# Binder design review: an HPt domain-containing protein from Rhodobacterales

Target sequence: MAPVERPAMNTAQIETLCCDLGPNAAEDVVCRAMEELAQRLCIIQRQASAGPQEDMHKGLKALAAIADQIGLCTLSRVAHDVMTCIEYGDRVAEAATLARLTRTGERSLTELWDISAFSL

Starting binder, a 72-residue minibinder: MEEERRRREEEFRRELAELLERFQDGELSRRQLKEEFRRILEAARENGLDALHAFFDFFSMFREFRRRRRRQ

This is the structural model for those sequences.
Amino acid sequence: MAPVERPAMNTAQIETLCCDLGPNAAEDVVCRAMEELAQRLCIIQRQASAGPQEDMHKGLKALAAIADQIGLCTLSRVAHDVMTCIEYGDRVAEAATLARLTRTGERSLTELWDISAFSL
Amino acid sequence: MEEERRRREEEFRRELAELLERFQDGELSRRQLKEEFRRILEAARENGLDALHAFFDFFSMFREFRRRRRRQ
């Protein structure tokens, strides 16, 4: 039996941000991260079609760092998997793993939005 | 073809802007905002819009909305 895929995020890291920064500053970090993650995923999709592999690798590294900051562990792991595919020159695995990155990114943003507590 | 896609994207952005204005005006609860955004996103996907671009547009608007409130 294939396991059900785990939640895209670790809520403990969001709680740590709130403790360290206070709830308003933590929300700002999360909101900025959501925007930056979406932007970087859009750029990576374009680079996968036509861009230099070096630029995509740098973008993936930045994406993974942002994902780690807010507890999106699955997204970070998939981003590293794509980087590994690039490093080994395995273009078939790269294409498949990029598709997984896109799906994981959409799910991660949806879950983060669903559990976000935005105050006015 | 490209004009039609751009028109659909503009309509999507307008819907998001109106949603956020209603939220700012107190017409929507936080739960209603989340529900309405998901509905608009699902409709955009059915019209062939890129979900990641939709998220980017929304979060950009939402961050600007929050930034304006903090200046008050």

The structures and effects on binding described here are a model's predictions, presumably reasonable ones, and none has been measured.

## 1. Phe59Pro

Computed binding goes down with Phe59Pro, so the starting design remains the incumbent, the best so far. Phe59, in the binder's third helix, rests against the target's Met34, Glu35 and Trp113. Proline removes that aromatic surface and a backbone hydrogen bond in mid-helix. Either loss could matter, and the model cannot place this candidate reliably.

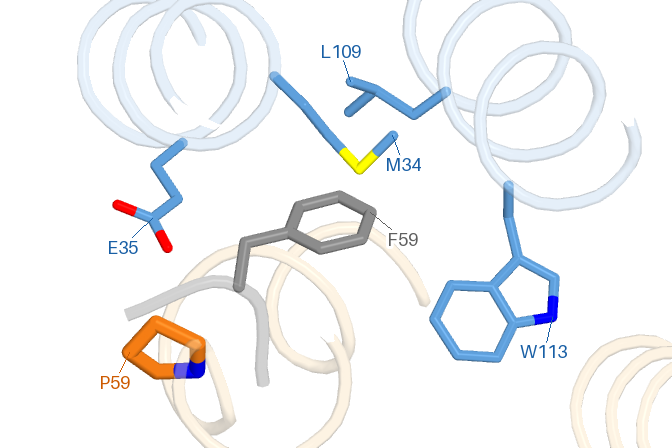
Phe59Pro, with the old side chain in gray, the new one in orange, and the target's Met34, Glu35, Leu109 and Trp113 in blue. Only one of the repeated predictions is pictured each time, with dashes for its possible hydrogen bonds; the text follows the consensus of the predictions, so the two can differ.

## 2. Leu52Gln

Leu52Gln leaves predicted binding about level. Near the start of the third helix, leucine touches the target's Leu41 and Glu106. Glutamine keeps Leu41, reaches Cys42 and forms a hydrogen bond to the target's backbone at Thr102, while the binder's Asp50 no longer sits near the like-charged Glu106. These polar gains may offset the loss of a hydrophobic side chain.

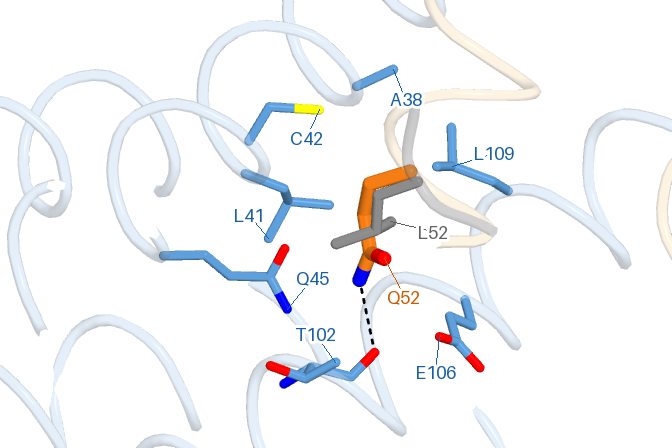
Leu52Gln among the target's Leu41, Cys42, Thr102 and Glu106.

## 3. Phe59Lys

Phe59Lys is predicted to impair binding severely. The model finds no dependable arrangement for the complex. Lysine suits a helix, so backbone disruption cannot explain both results at this position. More likely, the patch formed by the target's Met34 and Trp113 needs a large nonpolar partner and accommodates a charge poorly.

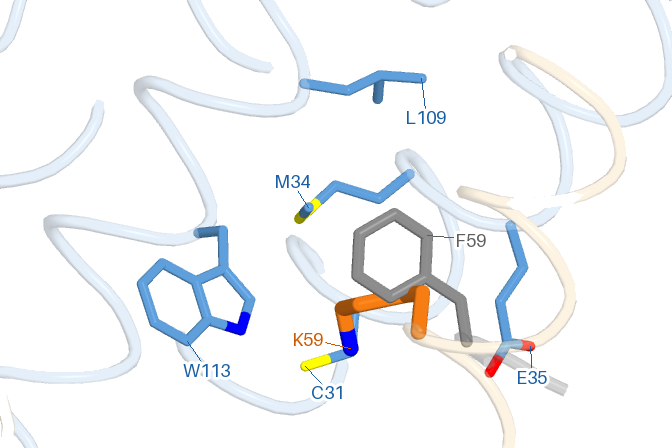
Phe59Lys near the target's Met34, Glu35 and Trp113.

## 4. Leu52Val/Ser60Gln

Computed binding hardly moves with Leu52Val/Ser60Gln. Valine retains leucine's contacts with the target's Leu41 and Glu106 and adds Ala38 and Cys42. Farther along the helix, Gln60 only grazes the target's Glu35, to which serine made a hydrogen bond, and the binder's Arg63 loses touch with Cys31. The gains and losses may cancel, or all may be minor.

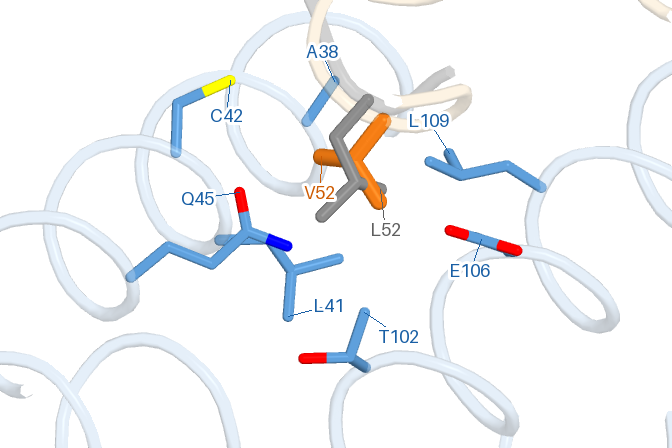
Leu52Val beside the target's Ala38, Leu41, Cys42 and Glu106.

## 5. Phe56Leu/Phe62Leu

Phe56Leu/Phe62Leu makes no appreciable difference to predicted binding. Both sit in the third helix. Leu56 keeps the target's Ala38 and Gln39 and trades Glu35 for Cys42, while Leu62 keeps Cys31 and Phe118 and adds Leu120. Leucine appears to supply enough nonpolar surface to stand in for both rings.

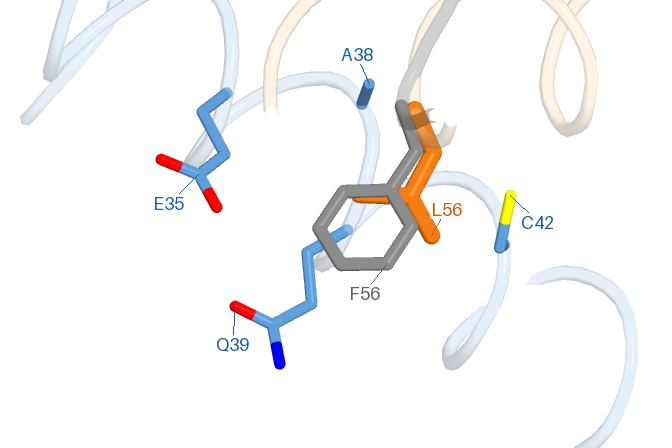
Phe56Leu against the target's Glu35, Ala38, Gln39 and Cys42.

## 6. Phe56Leu

On its own, Phe56Leu also leaves computed binding essentially unchanged. The side chain again shifts from the target's Glu35 to Cys42 while holding Ala38 and Gln39. Elsewhere, the binder's Lys34 gains the target's Ala117 and its Phe62 loses Phe118. Position 56 evidently does not need to be aromatic.

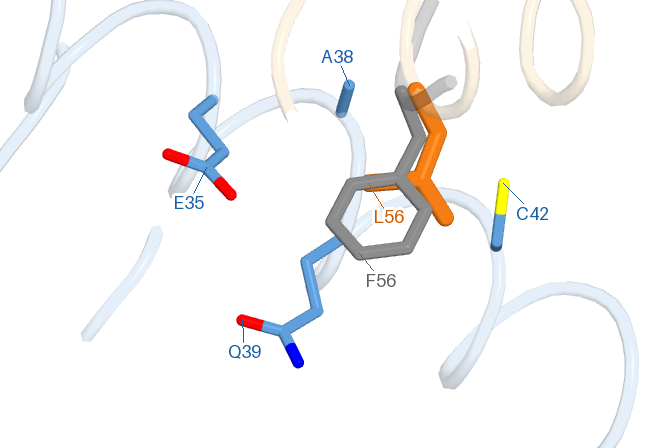
The single substitution Phe56Leu, with the target's Glu35, Ala38, Gln39 and Cys42.

## 7. Lys34Gln/Arg38Val

Predicted binding holds steady with Lys34Gln/Arg38Val, both in the second helix. Like lysine, Gln34 lies against the target's Trp113 and Asp114 and bonds to the Asp114 backbone, but it exchanges a hydrogen bond to the Ser116 backbone for another to Asp114. Val38 gives up arginine's salt bridge with Asp114. That bridge seems dispensable here, perhaps because glutamine partly compensates.

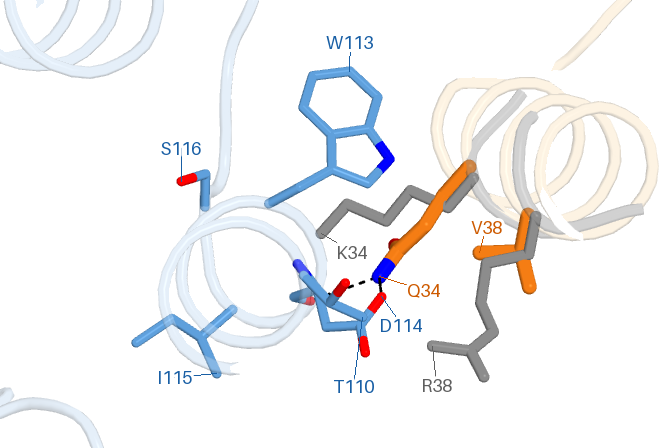
Lys34Gln/Arg38Val facing the target's Trp113, Asp114 and Ser116.

## 8. Arg70Phe

Arg70Phe is predicted to neither help nor hurt binding. Near the binder's C-terminus, arginine forms a salt bridge with the target's Asp28, whereas phenylalanine finds no lasting partner. An ion pair at the rim competes with water, which may be why its loss costs so little.

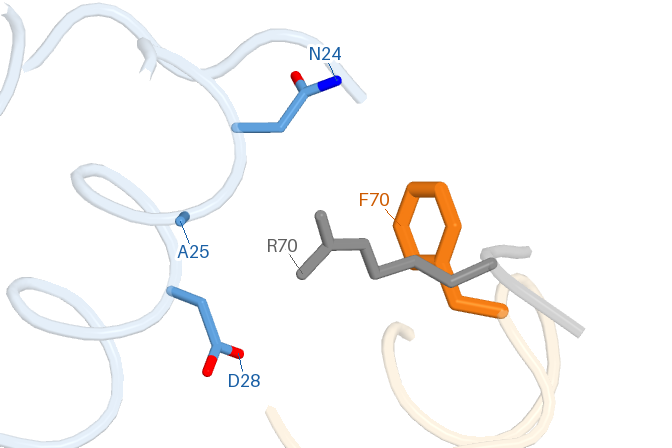
Phe in place of Arg70, near the target's Asn24 and Asp28.

## 9. Phe58His

Computed binding falls with Phe58His. Phe58, in the third helix, leans against the target's Trp113. Histidine is smaller and more polar, plausibly a poorer partner for tryptophan in this arrangement. The modelled complex is too uncertain to show what it does instead.

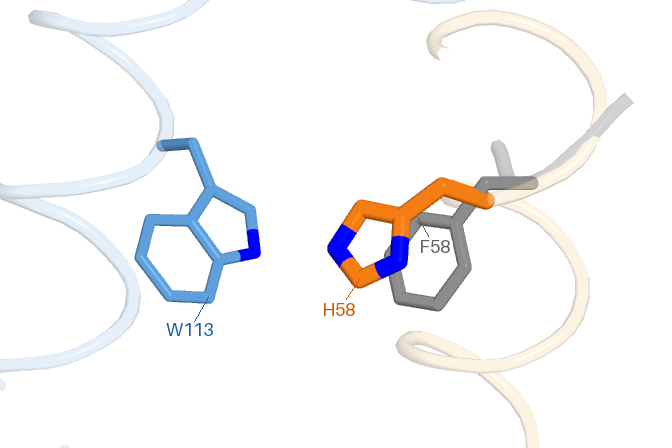
Phe58His next to the target's Trp113.

## 10. Phe58His/Phe65Arg

With Phe58His/Phe65Arg, predicted binding roughly matches the incumbent's. Neither new third-helix residue consistently touches the target, so the phenylalanines' contacts with Trp113 and Leu120 are gone. The binder shifts, bringing its Leu41 against the target's Trp113 and its Leu49 against the target's Leu41. This repositioning may make up for His58, though the contacts do not explain why Arg65 would promote it.

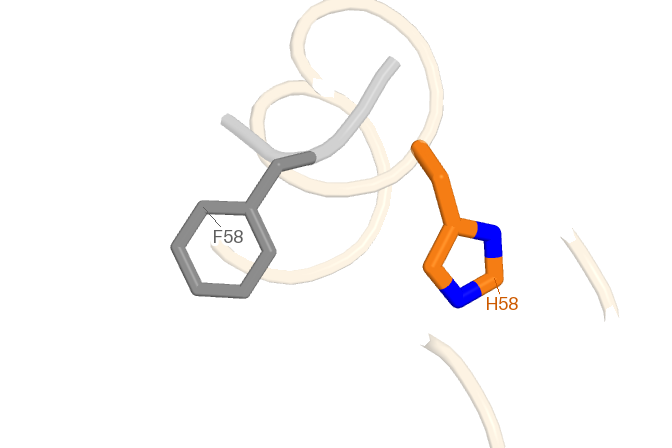
Phe58His with the old binder laid onto the new pose, where no target residue is close enough to be drawn.

## 11. Leu52Val/Arg69Lys

Leu52Val/Arg69Lys has no clear effect on computed binding. Val52 keeps the target's Leu41 and Glu106 and adds Ala38. Late in the third helix, Lys69 loses arginine's contact with the target's Leu120. Valine again seems an adequate replacement, and the contact from position 69 appears to contribute little.

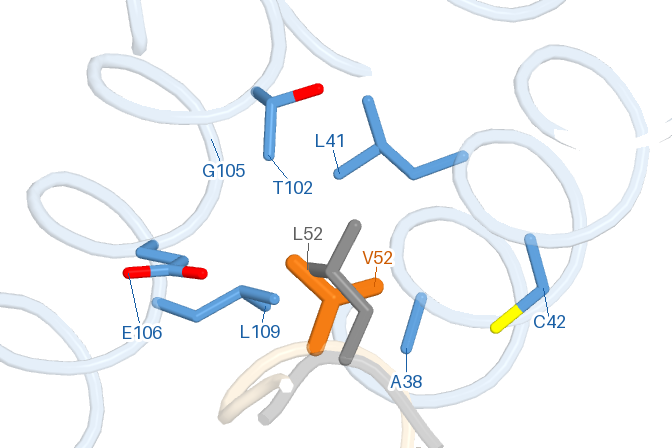
Leu52Val with the target's Ala38, Leu41 and Glu106.

## 12. Ala51Leu

Ala51Leu is predicted to improve binding, and this candidate becomes the incumbent. At the start of the third helix, both alanine and leucine touch the target's Glu106. With no new partner to explain the gain, a reasonable inference is that leucine covers more of the glutamate's nonpolar stem.

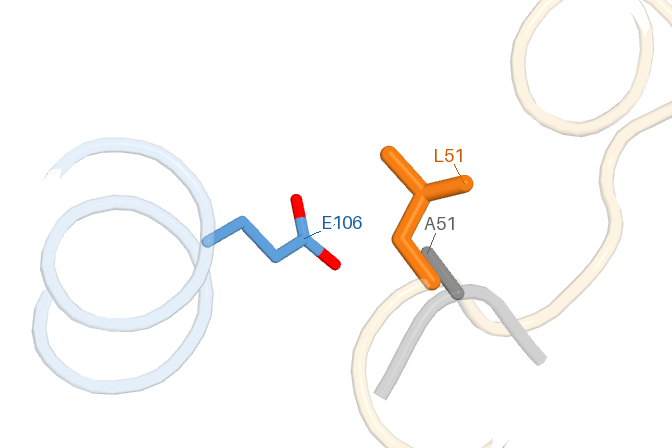
Ala51Leu against the target's Glu106.

## 13. Phe65His

Computed binding stays about where it is with Phe65His. Histidine loses phenylalanine's contact with the target's terminal Leu120, as does the binder's Arg69, and the binder's Leu52 parts from the target's Gln45. As the Arg65 candidate also suggests, covering Leu120 from position 65 seems optional.

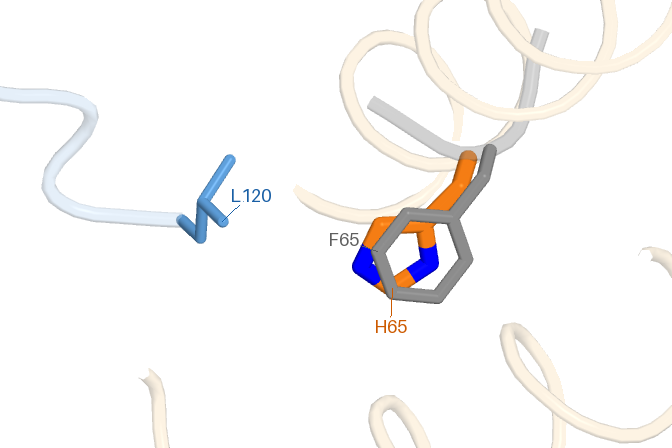
Phe65His beside the target's Leu120.

## 14. Arg30Ala/Arg63Gly

Arg30Ala/Arg63Gly leaves predicted binding much the same. In the second helix, Arg30 touches the target's Phe118 and forms a hydrogen bond to the Ala117 backbone. In the third, Arg63 lies along the target's Cys31, Arg32 and Glu35, forming a salt bridge with the last. Neither small replacement maintains a contact, so these interactions probably add little overall.

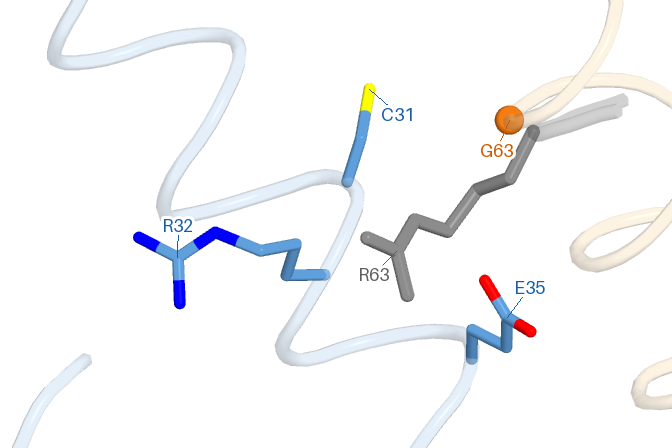
Arg63Gly opposite the target's Cys31, Arg32 and Glu35.

## 15. Leu52Met/His53Pro

Computed binding goes up sharply with Leu52Met/His53Pro, making it the new incumbent. Met52 keeps the target's Leu41 and Glu106 and exchanges Gln45 and Thr102 for Ala38 and Leu109. Pro53 touches the target's Cys42, as histidine does, and the binder's Leu41 now reaches Thr110.

Flexible methionine may fit this nonpolar patch more closely. Proline may help set the start of the third helix, since a first turn tolerates it far better than mid-helix does. Neither substitution is tested alone, so the credit belongs to the pair.

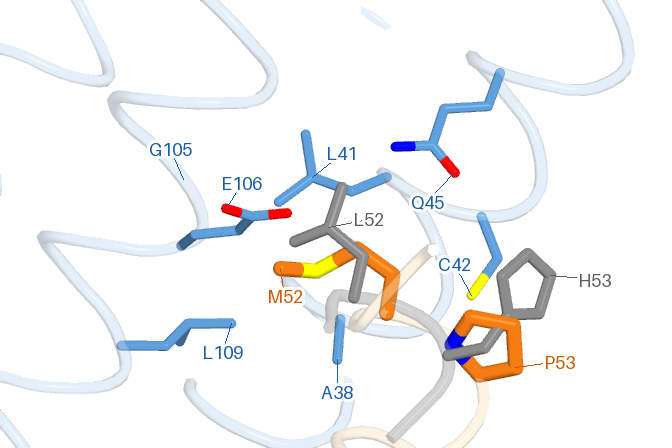
Leu52Met/His53Pro with the target's Ala38, Leu41, Cys42, Glu106 and Leu109.

## 16. Asn47Glu/Arg71Ala

Asn47Glu/Arg71Ala raises predicted binding, and both substitutions are carried forward. These positions, late in the second and third helices, make no persistent contact with the target before or after. Elsewhere, the binder's Arg45 regains its salt bridge with the target's Glu106, and Phe55 also meets that glutamate. The effect is presumably indirect, perhaps through helix stability or overall charge, and the contacts do not establish its cause.

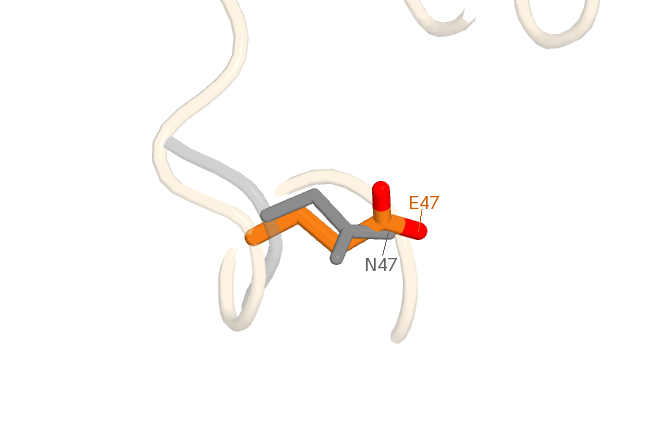
Asn47Glu, with no target residue near enough to be drawn.

## 17. Phe58Asp/Arg63His

Computed binding drops steeply with Phe58Asp/Arg63His. The model gives no trustworthy placement for this candidate. In the incumbent, Phe58 meets the target's Trp113, and Arg63 touches Cys31 and Arg32 and pairs with Glu35. Since an earlier candidate tolerates glycine at 63, the likelier cause is a negative charge beside the tryptophan, although the two effects are not separated.

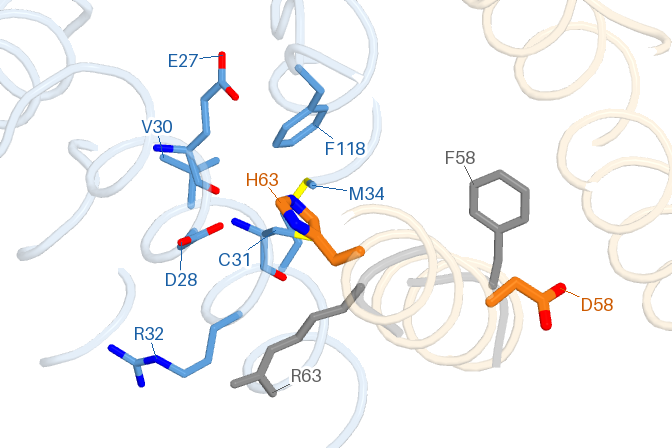
Phe58Asp/Arg63His laid onto the earlier design's pose, near the target's Cys31, Arg32, Met34 and Phe118.

## 18. Asp50Asn/Phe55Leu

Predicted binding improves with Asp50Asn/Phe55Leu, and this candidate takes over as the incumbent. In the loop before the third helix, aspartate only brushes the target's Gln45, whereas Asn50 forms a hydrogen bond with it. Leu55 keeps the target's Glu106 and trades Leu109 for Thr110. The binder's Phe37 also reaches Thr110, and Met52 exchanges Leu109 for Gln45. Removing a negative charge near Glu106 and easing the fit with a smaller side chain could both contribute.

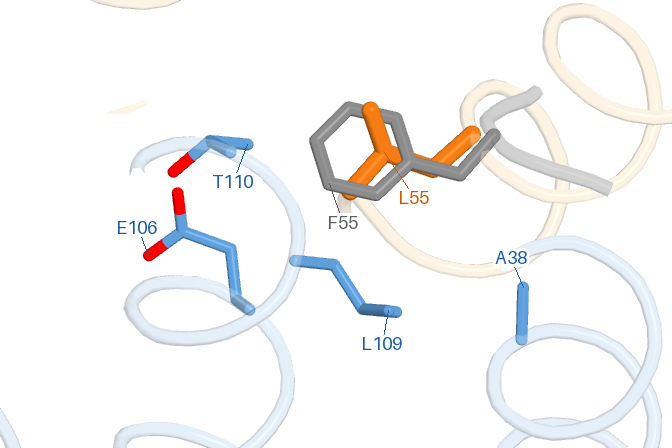
Phe55Leu among the target's Glu106, Leu109 and Thr110.

## 19. Leu16Asn/Arg38His

Leu16Asn/Arg38His is predicted to impair binding greatly. Position 16, in the first helix, has no regular contact with the target in either form. His38 loses arginine's salt bridge to the target's Asp114, the binder's Phe37 and Leu41 leave Thr110, and its Arg45 no longer rests against Glu106. Losing that bridge is tolerated in the Val38 candidate, so Asn16 may be disturbing the binder's own hydrophobic core. An effect specific to histidine remains possible.

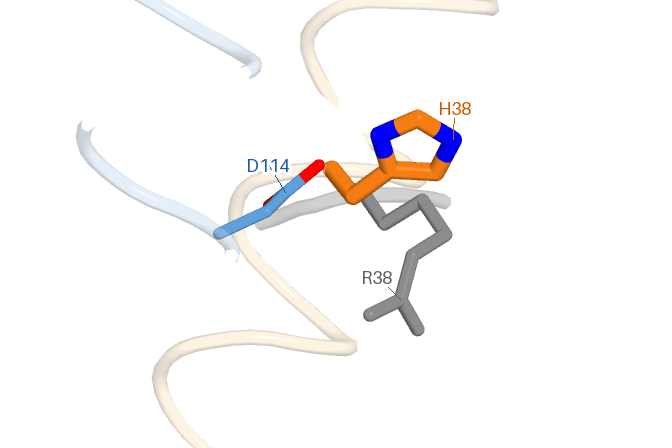
Arg38His near the target's Asp114.

## The final design and what the target wants

The best design is candidate 18, which carries Asn47Glu/Asp50Asn/Ala51Leu/Leu52Met/His53Pro/Phe55Leu/Arg71Ala. Its computed binding is far above that of the start, and its interface is modelled with confidence.

Final sequence: MEEERRRREEEFRRELAELLERFQDGELSRRQLKEEFRRILEAAREEGLNLMPALFDFFSMFREFRRRRRAQ

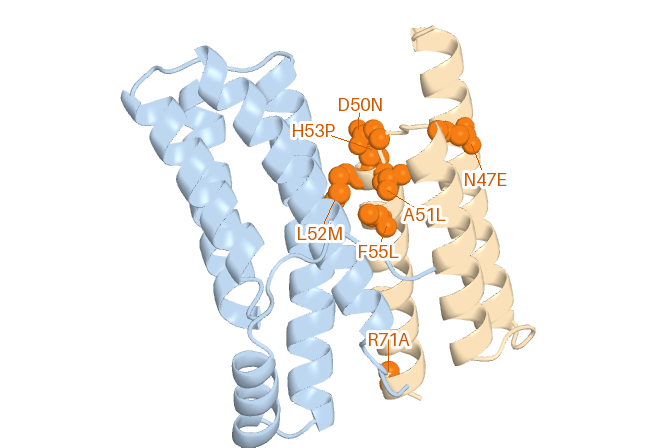
The whole final complex, with the target in pale blue, the binder in pale orange and the side chains that differ from the start as orange spheres.

The predictions favor a nonpolar center around the target's Met34, Leu109 and Trp113. Keep large hydrophobic side chains at binder positions 58 and 59, where no tested replacement improves on phenylalanine. The binder's Leu33 and Phe37 also cover Trp113, though neither is varied. At 56 and 62, leucine appears to serve as well as phenylalanine.

Most of the predicted gains come from the start of the third helix and the loop before it, facing the target's Ala38, Leu41, Cys42, Gln45, Glu106 and Thr110. The favored binder residues are leucine at 51, methionine at 52 together with proline at 53, and a neutral hydrogen-bonding asparagine at 50 together with leucine at 55. Only Leu51 is shown to help by itself. Away from the interface, the predictions also favor Glu47 and Ala71 as a pair.

Binder positions 30, 63, 65, 69 and 70 look permissive, even where a substitution removes a salt bridge. The predictions argue against proline or lysine at 59, histidine at 58 on its own, and the pairs Asp58/His63 and Asn16/His38. The cautious reading is to keep charge away from the nonpolar center and leave the binder's likely core hydrophobic.